The target is adenosylmethionine decarboxylase from Thermodesulfobacteriota, an enzyme of polyamine biosynthesis. The sequence used here may cover just one domain.

Target: MRTTPVCQIDRLDVLPAQGGRRERAFPVSTHLLVEMWQAPFKVLARAHEVERALRYSGNGCGDRGEVIAYQFQPYGVSAKATFEEAHIFIHTWPENGYAAVDIFAASQEEAYAILERMKEAFRPAYVHVVEVKRGNLFAEGET

Starting design, a 68-residue minibinder: PSKEEIERMILEALEKAKKEMREKGVSEVDIEYKEGVLILKLENVDEKEAMLYLAQIKSIVLQIEMSQ

Predicted starting complex, target first:
Amino acid sequence: MRTTPVCQIDRLDVLPAQGGRRERAFPVSTHLLVEMWQAPFKVLARAHEVERALRYSGNGCGDRGEVIAYQFQPYGVSAKATFEEAHIFIHTWPENGYAAVDIFAASQEEAYAILERMKEAFRPAYVHVVEVKRGNLFAEGET
Amino acid sequence: PSKEEIERMILEALEKAKKEMREKGVSEVDIEYKEGVLILKLENVDEKEAMLYLAQIKSIVLQIEMSQ
Repeated sequence: MRTTPVCQIDRLDVLPAQGGRRERAFPVSTHLLVEMWQAPFKVLARAHEVERALRYSGNGCGDRGEVIAYQFQPYGVSAKATFEEAHIFIHTWPENGYAAVDIFAASQEEAYAILERMKEAFRPAYVHVVEVKRGNLFAEGET
Repeated sequence: PSKEEIERMILEALEKAKKEMREKGVSEVDIEYKEGVLILKLENVDEKEAMLYLAQIKSIVLQIEMSQ
């Protein structure tokens, strides 16, 4: 499996002391690399359906969410949803019941809350998640 | 097969994978599976080597999930 550009990290994220859990530094962002499997064709196929699902998924992030969706032919959607403290990227393969999702959120709690709402909206049978800790992005300027 | 049986099969496969990783010195990959959700957390491991194990773990779990 090849890493995505977001997951393509050299040695920057190595914390030389005590692993990553001794003192809870607040990460600048939490990133979930999500794969949704066996989601219904209907919710993945058309941009309008994906937009509605993304707006539901970010509901706890206020009313100012912006969704930009691109419809592929004959089916399939690439979309970005932007909220105050989170954003979601999704690319769907409706004929395979599959979607690849990136969730960026200000906190781990918020990221997993978004994931739960995505599961409710897209109804996948199985979800695979890789949680990437973005601690190395906050190291400069952290107190 | 029920979702419970599928989950048990997956958990058994994951325990075997964890044992193999531990024998190869890869011990900082946290793996959770519950109700059709697989979560993989990486801490303090070479990202390249970890990605190989992630691919193997996902493949095993997916095969069981899709066999149903």

The site centers on the target strand running from Y126 to K133, with H31, L33, E35, W37 and D102 on other strands and Y112 and K119 on a helix. The starting binder pairs its second strand with that stretch through backbone hydrogen bonds and lays its second helix over the sheet.

All structures and outcomes here come from computation, and no affinity has been measured. Each round edits the best design so far, called the parent, and is compared with it.

## Round 1: V37->A

Binder V37, on the pairing strand, rests against target K119 and V127. The V37->A change seems to hurt predicted binding badly. The model can no longer place the binder reliably, perhaps because alanine gives up contact area and offers nothing in return.

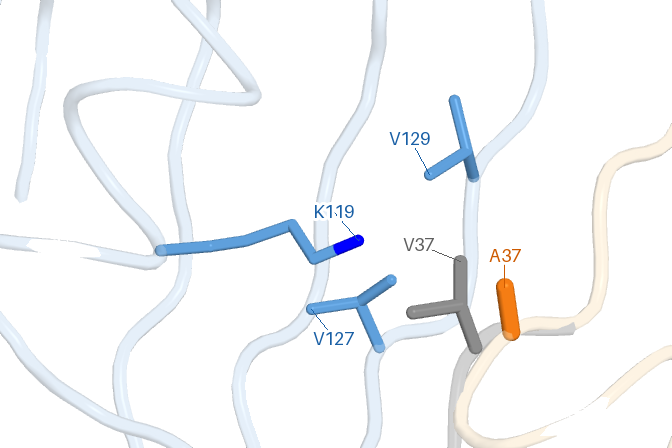
V37->A near target K119, V127 and V129, with the old side chain gray, the new one orange and target residues blue. In every panel, a dashed line is a polar contact in that particular model; the text goes by what most predictions agree on, which may be fewer bonds.

## Round 2: E65->Y

Binder E65, late in the second helix, touches target Y126 and hydrogen-bonds to H128. E65->Y probably impairs binding severely, and no dependable pose emerges. A bulky ring may be unable to reproduce glutamate's bond to the histidine.

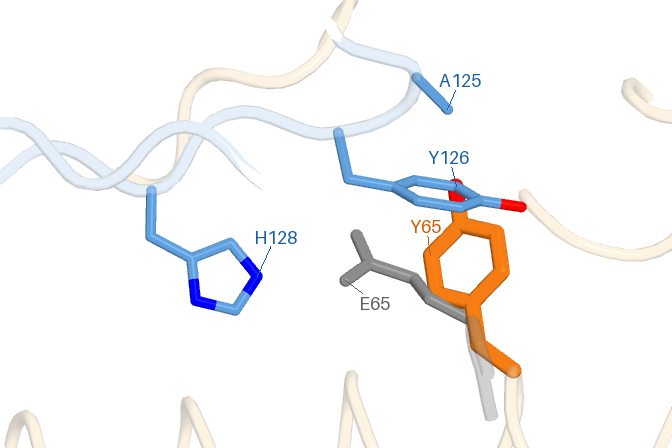
E65->Y overlaid on the parent's pose, near target Y126 and H128.

## Round 3: K41->L + L62->M + E65->Q

Binder K41 forms a salt bridge with target E131, L62 lies against W37 and H128, and E65 bonds to H128. With these edits, predicted affinity falls steeply and the binder's placement becomes uncertain. Losing the salt bridge could contribute, but the three effects can't be separated.

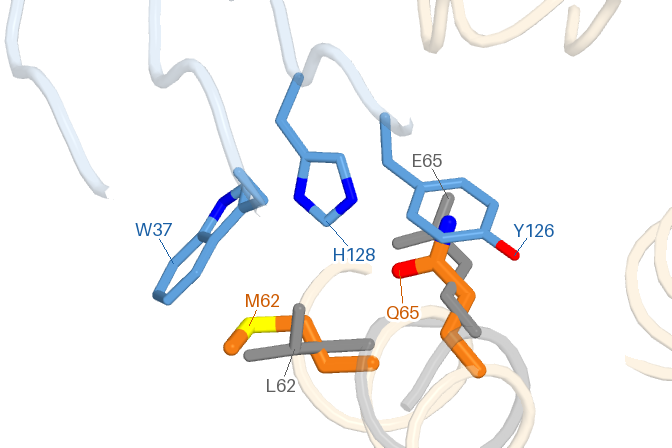
L62->M and E65->Q overlaid on the parent's pose, near target W37, Y126 and H128.

## Round 4: E65->I

The parent's E65 still meets target Y126 and H128. The E65->I change seems to do serious harm, leaving no trustworthy model of the complex. Isoleucine cannot hydrogen-bond through its side chain. Every replacement tried here also removes the negative charge, so the starting pose may depend on the carboxylate.

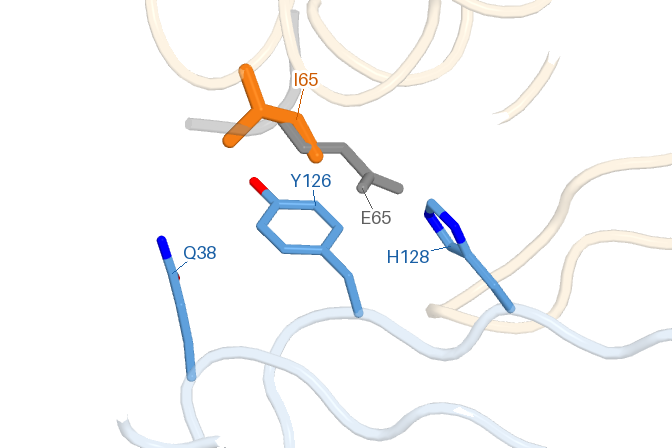
E65->I overlaid on the parent's pose, near target Q38, Y126 and H128.

## Round 5: I39->Y

Binder I39 sits mid-strand against target V129. I39->Y probably weakens binding a great deal, and the prediction settles on no reliable arrangement. Isoleucine is compact and favors strands, while tyrosine may be too large for this spot.

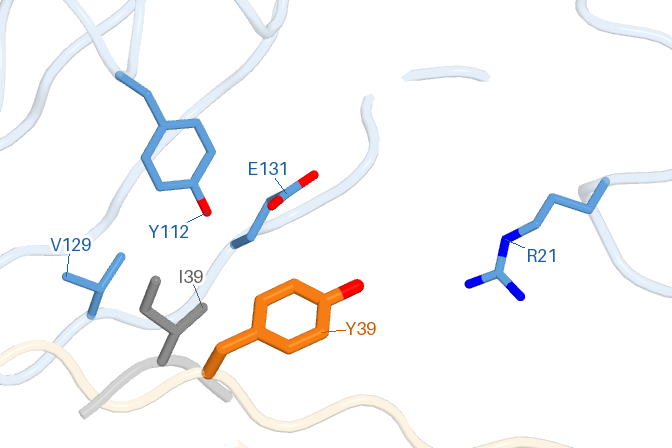
I39->Y overlaid on the parent's pose, near target Y112, V129 and E131.

## Round 6: V37->D

Binder V37 offers only nonpolar contact to target K119 and V127. With V37->D, predicted affinity rises sharply, and this design becomes the parent.

D37 forms a salt bridge with K119 and hydrogen-bonds to the backbone of V127 while still touching that residue. Aspartate is about valine's size, so it plausibly keeps the contact that alanine would lose and adds a charge partner for the lysine.

The pose also shifts. Binder L42 gains a backbone bond to target K133, while at the strand's other end G36 loses its bond to V127. Binder V61 leaves target H128, and L62 leaves W37.

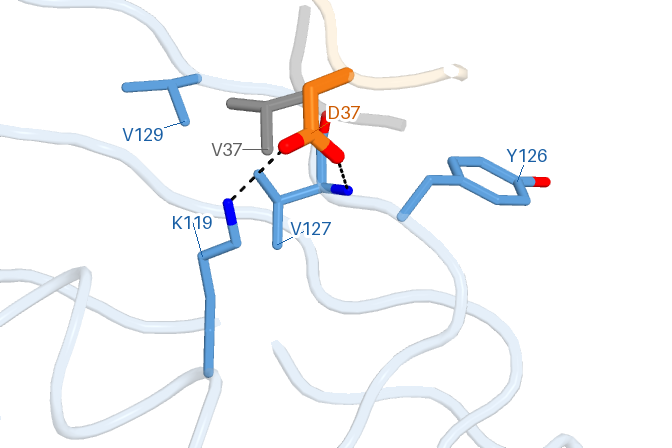
V37->D near target K119, Y126, V127 and V129.

## Round 7: K48->E + L54->Y + A55->Q

All three sit on the binder's second helix. L54 touches target V130, while K48 and A55 have no stable contact. The combined change seems to help predicted binding, and all three edits carry into the new parent.

Y54 keeps the V130 contact and also reaches target E35 and H128, hydrogen-bonding to both. Binder M51 now meets V130 too, while E48 and Q55 stay clear of the target. Tyrosine is the likeliest contributor, with a ring for the valine and a hydroxyl for the polar neighbors, though this round doesn't isolate it.

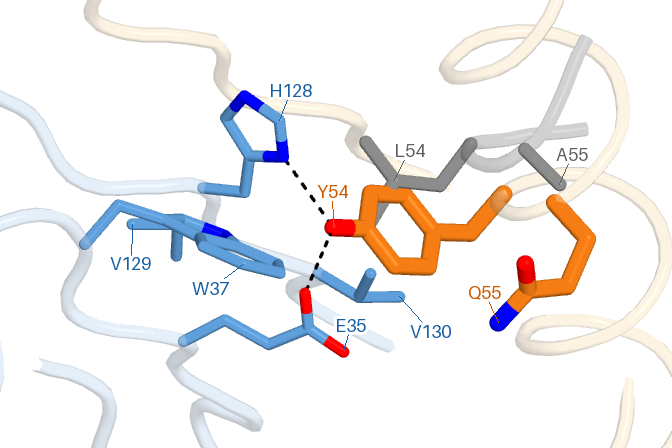
L54->Y and A55->Q near target E35, W37, H128 and V130.

## Round 8: E43->D

Binder E43, at the end of the pairing strand, leans on target K133. E43->D probably makes no difference to binding, so the parent stays. The shorter D43 only grazes K133, suggesting that close side-chain contact here adds little.

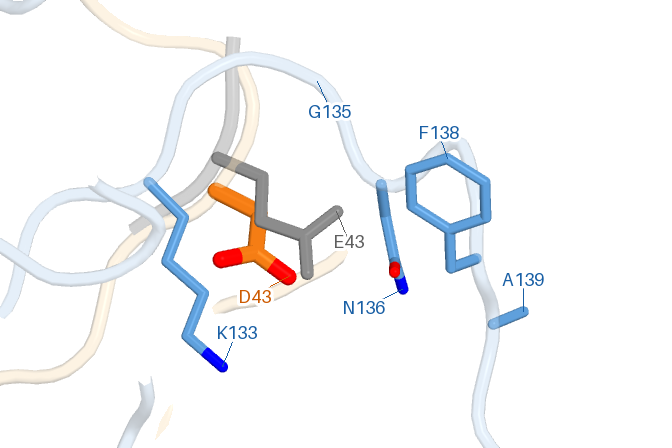
E43->D near target K133, G135 and N136.

## Round 9: I39->V

Binder I39 still lies against target V129. With I39->V, predicted affinity stays about where it was, and the edit is not kept. V39 holds the same contact, while binder D37 trades its packing with target V127 for Y126. A compact, branched side chain appears to be enough.

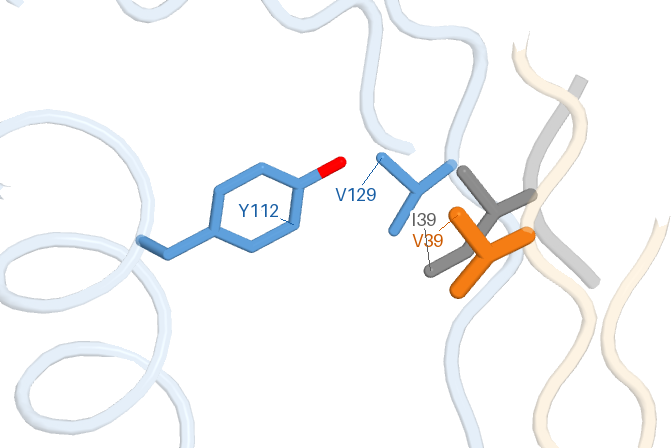
I39->V near target Y112 and V129.

## Round 10: D37->P + I39->Y + L40->P

Binder D37 bridges to target K119 and bonds to V127, and I39 touches V129. L40 contacts V130 and makes backbone bonds to V129 and E131. The triple change seems to hurt greatly, with no credible pose remaining.

Proline lacks the backbone NH used in strand pairing, so two of them could well break this edge. The salt bridge goes too, and I39->Y already fared poorly alone, so no single cause stands out.

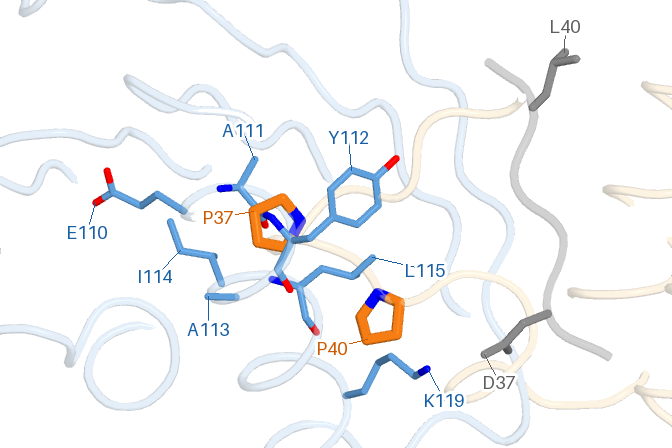
D37->P and L40->P overlaid on the parent's pose, near target Y112, L115 and K119.

## Round 11: E32->N + E43->F + E47->W

Binder E32, on the first strand, has no lasting target contact. E43 touches target K133, and E47, on the second helix, lies against H31 and L33 near the like-charged D102. These edits probably impair binding heavily.

F43 still meets K133, but W47 contacts V132 instead of H31 and L33. The pose moves, and binder M51 loses target V130. Tryptophan may be too big for its place, though the other edits could share the blame.

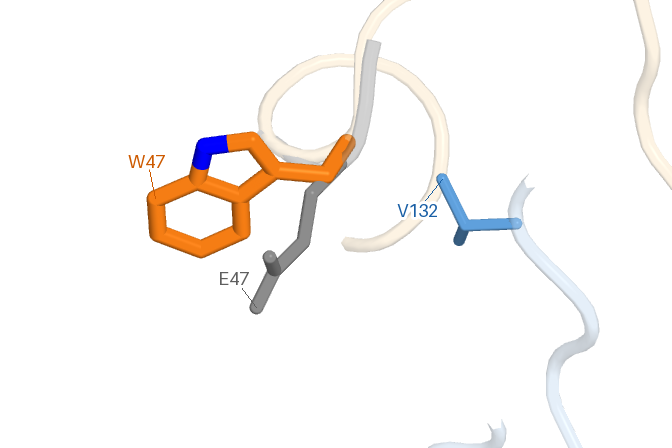
E47->W near target V132, with the old binder overlaid on the new pose.

## Round 12: E12->Y + L38->V + L40->F

Binder E12, on the first helix, is away from the interface. L38 and L40 pair with the target backbone, their side chains meeting H128 and V130 respectively. With these edits, predicted affinity falls, though less dramatically than in the previous round.

V38 and F40 keep the same partners, but the pose shifts and binder K58 comes off target H128. Resizing the leucines may alter how the helix sits over the sheet, but the contacts don't establish a cause.

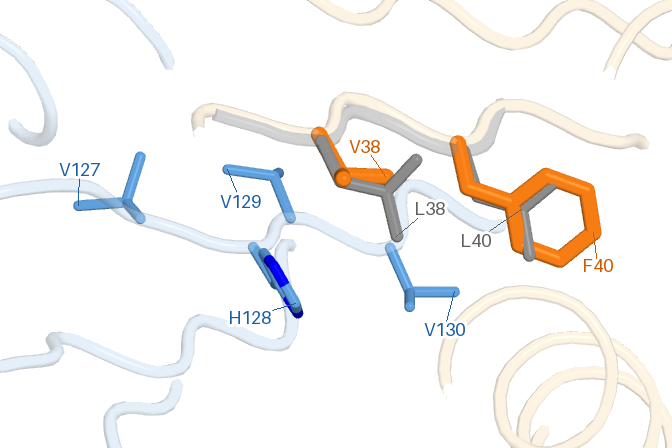
L38->V and L40->F near target H128 and V130, with the old binder overlaid on the new pose.

## Round 13: E28->Y + E32->I + Y54->R

Binder E28 and E32 make no steady contact, while Y54 spans target E35, H128 and V130. The change seems to hurt predicted binding considerably.

R54 forms a salt bridge with E35, bonds to the backbone of L33 and still touches V130, but it loses H128. Binder E43 and M51 also lose target K133 and V130, respectively. A new salt bridge may not make up for tyrosine's fit, although the first-strand edits could matter too.

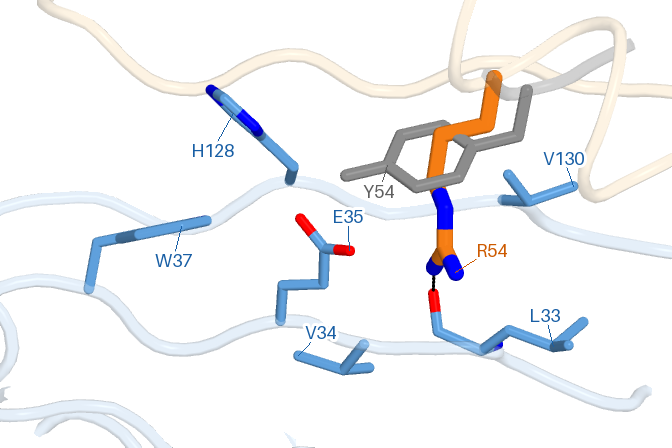
Y54->R near target L33, E35, H128 and V130.

## Round 14: V45->D + E47->Q + M51->L

Binder V45, in the loop after the pairing strand, just brushes target V132. E47 meets H31 and L33, and M51 meets L33 and V130. This combination probably weakens binding drastically.

None of the new residues keeps a steady contact. In the shifted pose, binder D37 loses target V127 and ends up near the like-charged E116, and E43 leaves K133. Binder G36 and L62 regain their starting contacts with V127 and W37, apparently too little to compensate. Which edit drives this is unclear.

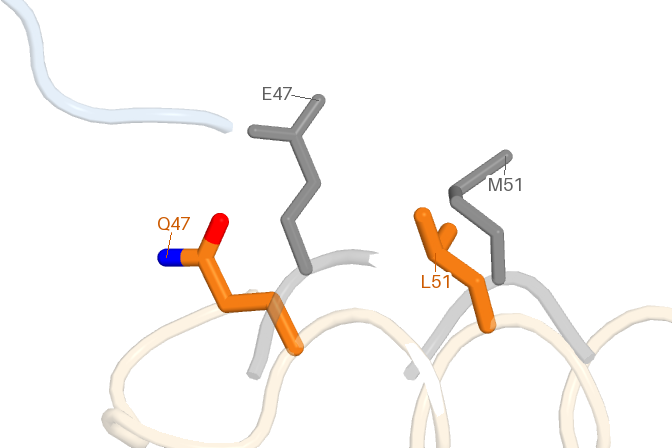
E47->Q and M51->L with the old binder overlaid on the new pose, and no target residue near enough to draw.

## Round 15: E32->A + L40->D + Y54->F

Binder E32 is off the interface, L40 covers target V130, and Y54 hydrogen-bonds to E35 and H128. With these edits, predicted affinity drops a long way and the pose is unresolved. Aspartate would put a charge against V130, and phenylalanine lacks tyrosine's hydroxyl. Either could be costly.

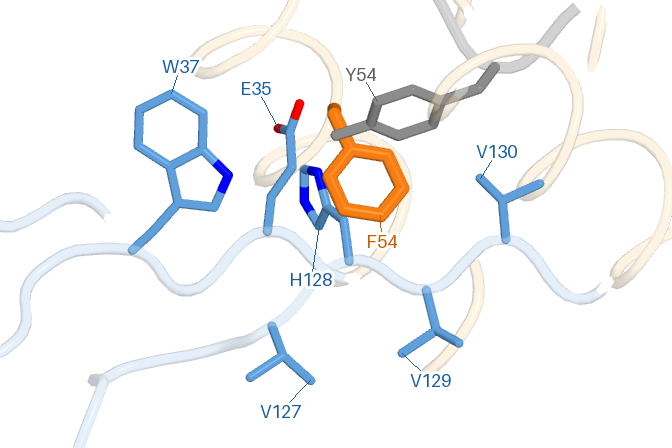
Y54->F overlaid on the parent's pose, near target E35, H128 and V130.

## Round 16: V45->E

Binder V45 makes only glancing contact with target V132. The V45->E change seems to hurt, and by a wide margin.

E45 finds no stable partner, and the pose shifts much as in round 14: binder D37 leaves target V127 and nears E116, while E43 loses K133. Both variants put an acid at position 45. The valine's slight contact hardly explains such a loss, so it may instead support the binder's own loop.

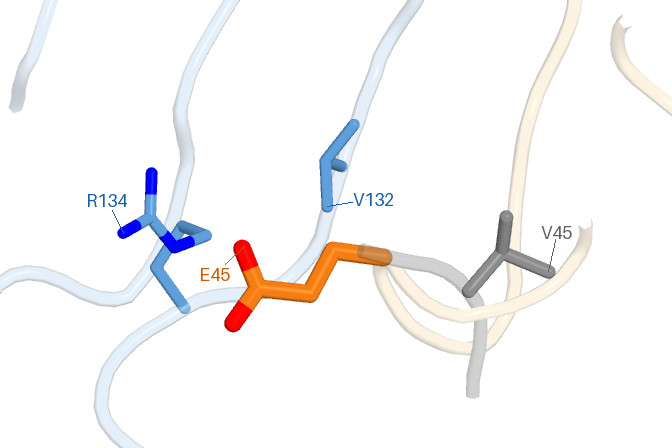
V45->E near target V132 and R134.

## Round 17: L38->I + L40->E + K58->H

Binder L38 and L40 pair with the target strand and touch H128 and V130. K58 forms a salt bridge with E35 and also contacts H128. The edits probably impair binding severely, and the binder has no convincing placement. As in round 15, an acid replaces the leucine facing V130. The shorter, mostly neutral histidine would probably lose the salt bridge as well.

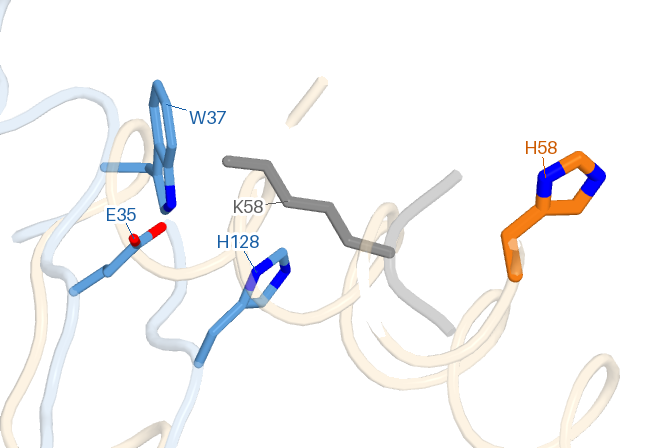
K58->H overlaid on the parent's pose, near target E35, W37 and H128.

## Round 18: E47->L

Binder E47 rests on target H31 and L33, close to the negative D102. With E47->L, predicted affinity is essentially unchanged, and the parent is retained. L47 keeps both contacts without the like-charge pairing, so that repulsion appears minor, or is offset by something else.

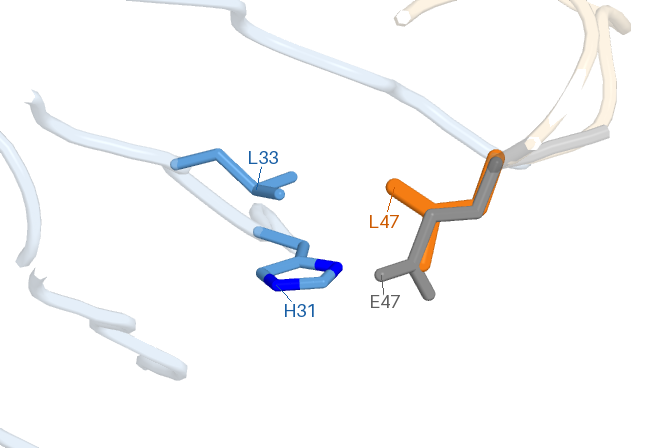
E47->L near target H31 and L33.

## Round 19: Y54->E

Binder Y54 bonds to target E35 and H128 and covers V130. The Y54->E change seems to hurt predicted binding greatly. E54 still touches V130, but the hydrogen bonds vanish, its charge sits beside E35, and the pose shifts. Repulsion and the missing ring probably both contribute.

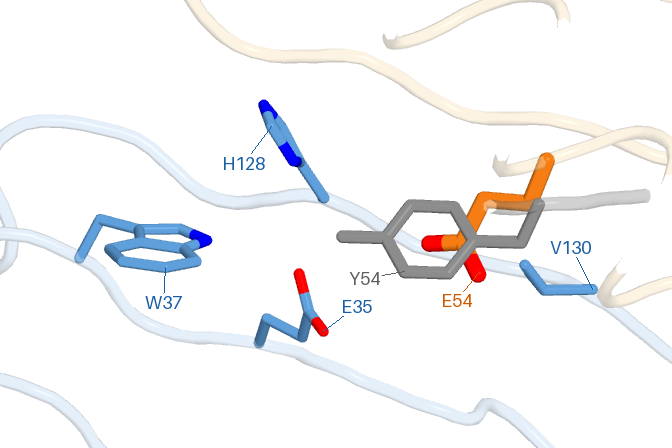
Y54->E near target E35, W37, H128 and V130.

## The best design

The best design is the one from round 7, carrying V37->D + K48->E + L54->Y + A55->Q. It has a confidently modelled interface and is predicted to bind far better than the start.

Final sequence: PSKEEIERMILEALEKAKKEMREKGVSEVDIEYKEGDLILKLENVDEEEAMLYYQQIKSIVLQIEMSQ

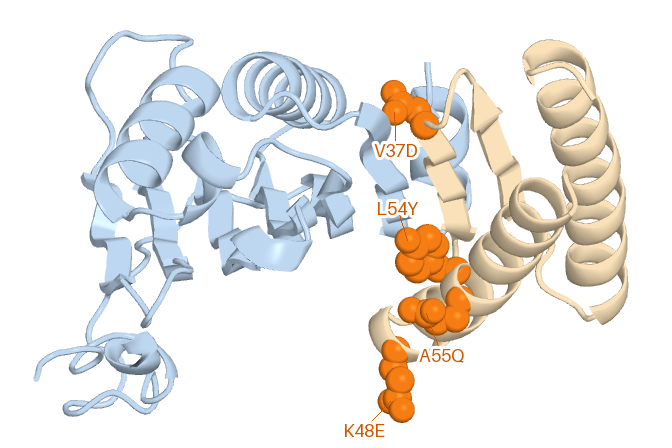
The final complex, with the target pale blue, the binder pale orange and the side chains that differ from the start as orange spheres.

## What this target wants

The predictions favor a binder strand that extends the target's sheet, with L38, L40 and L42 bonding along the backbone from target V127 to K133. The clearest single gain is aspartate at binder position 37, facing target K119. Position 39 suits a compact branched residue against V129, and the leucines at 38 and 40 are best left in place, though they were only changed in combination.

On the helix, the models favor tyrosine at 54, reaching target E35, H128 and V130, supported by M51 against L33 and V130 and by K58 paired with E35. Binder position 43 accepts either acid, and 47 accepts glutamate or leucine. E65 matters in the starting pose but is not among the final contacts.

The predictions argue against alanine at 37, tyrosine at 39, and glutamate at 45 or 54. On weaker evidence from combined edits, they also disfavor prolines in the pairing strand, acids at 40 and tryptophan at 47.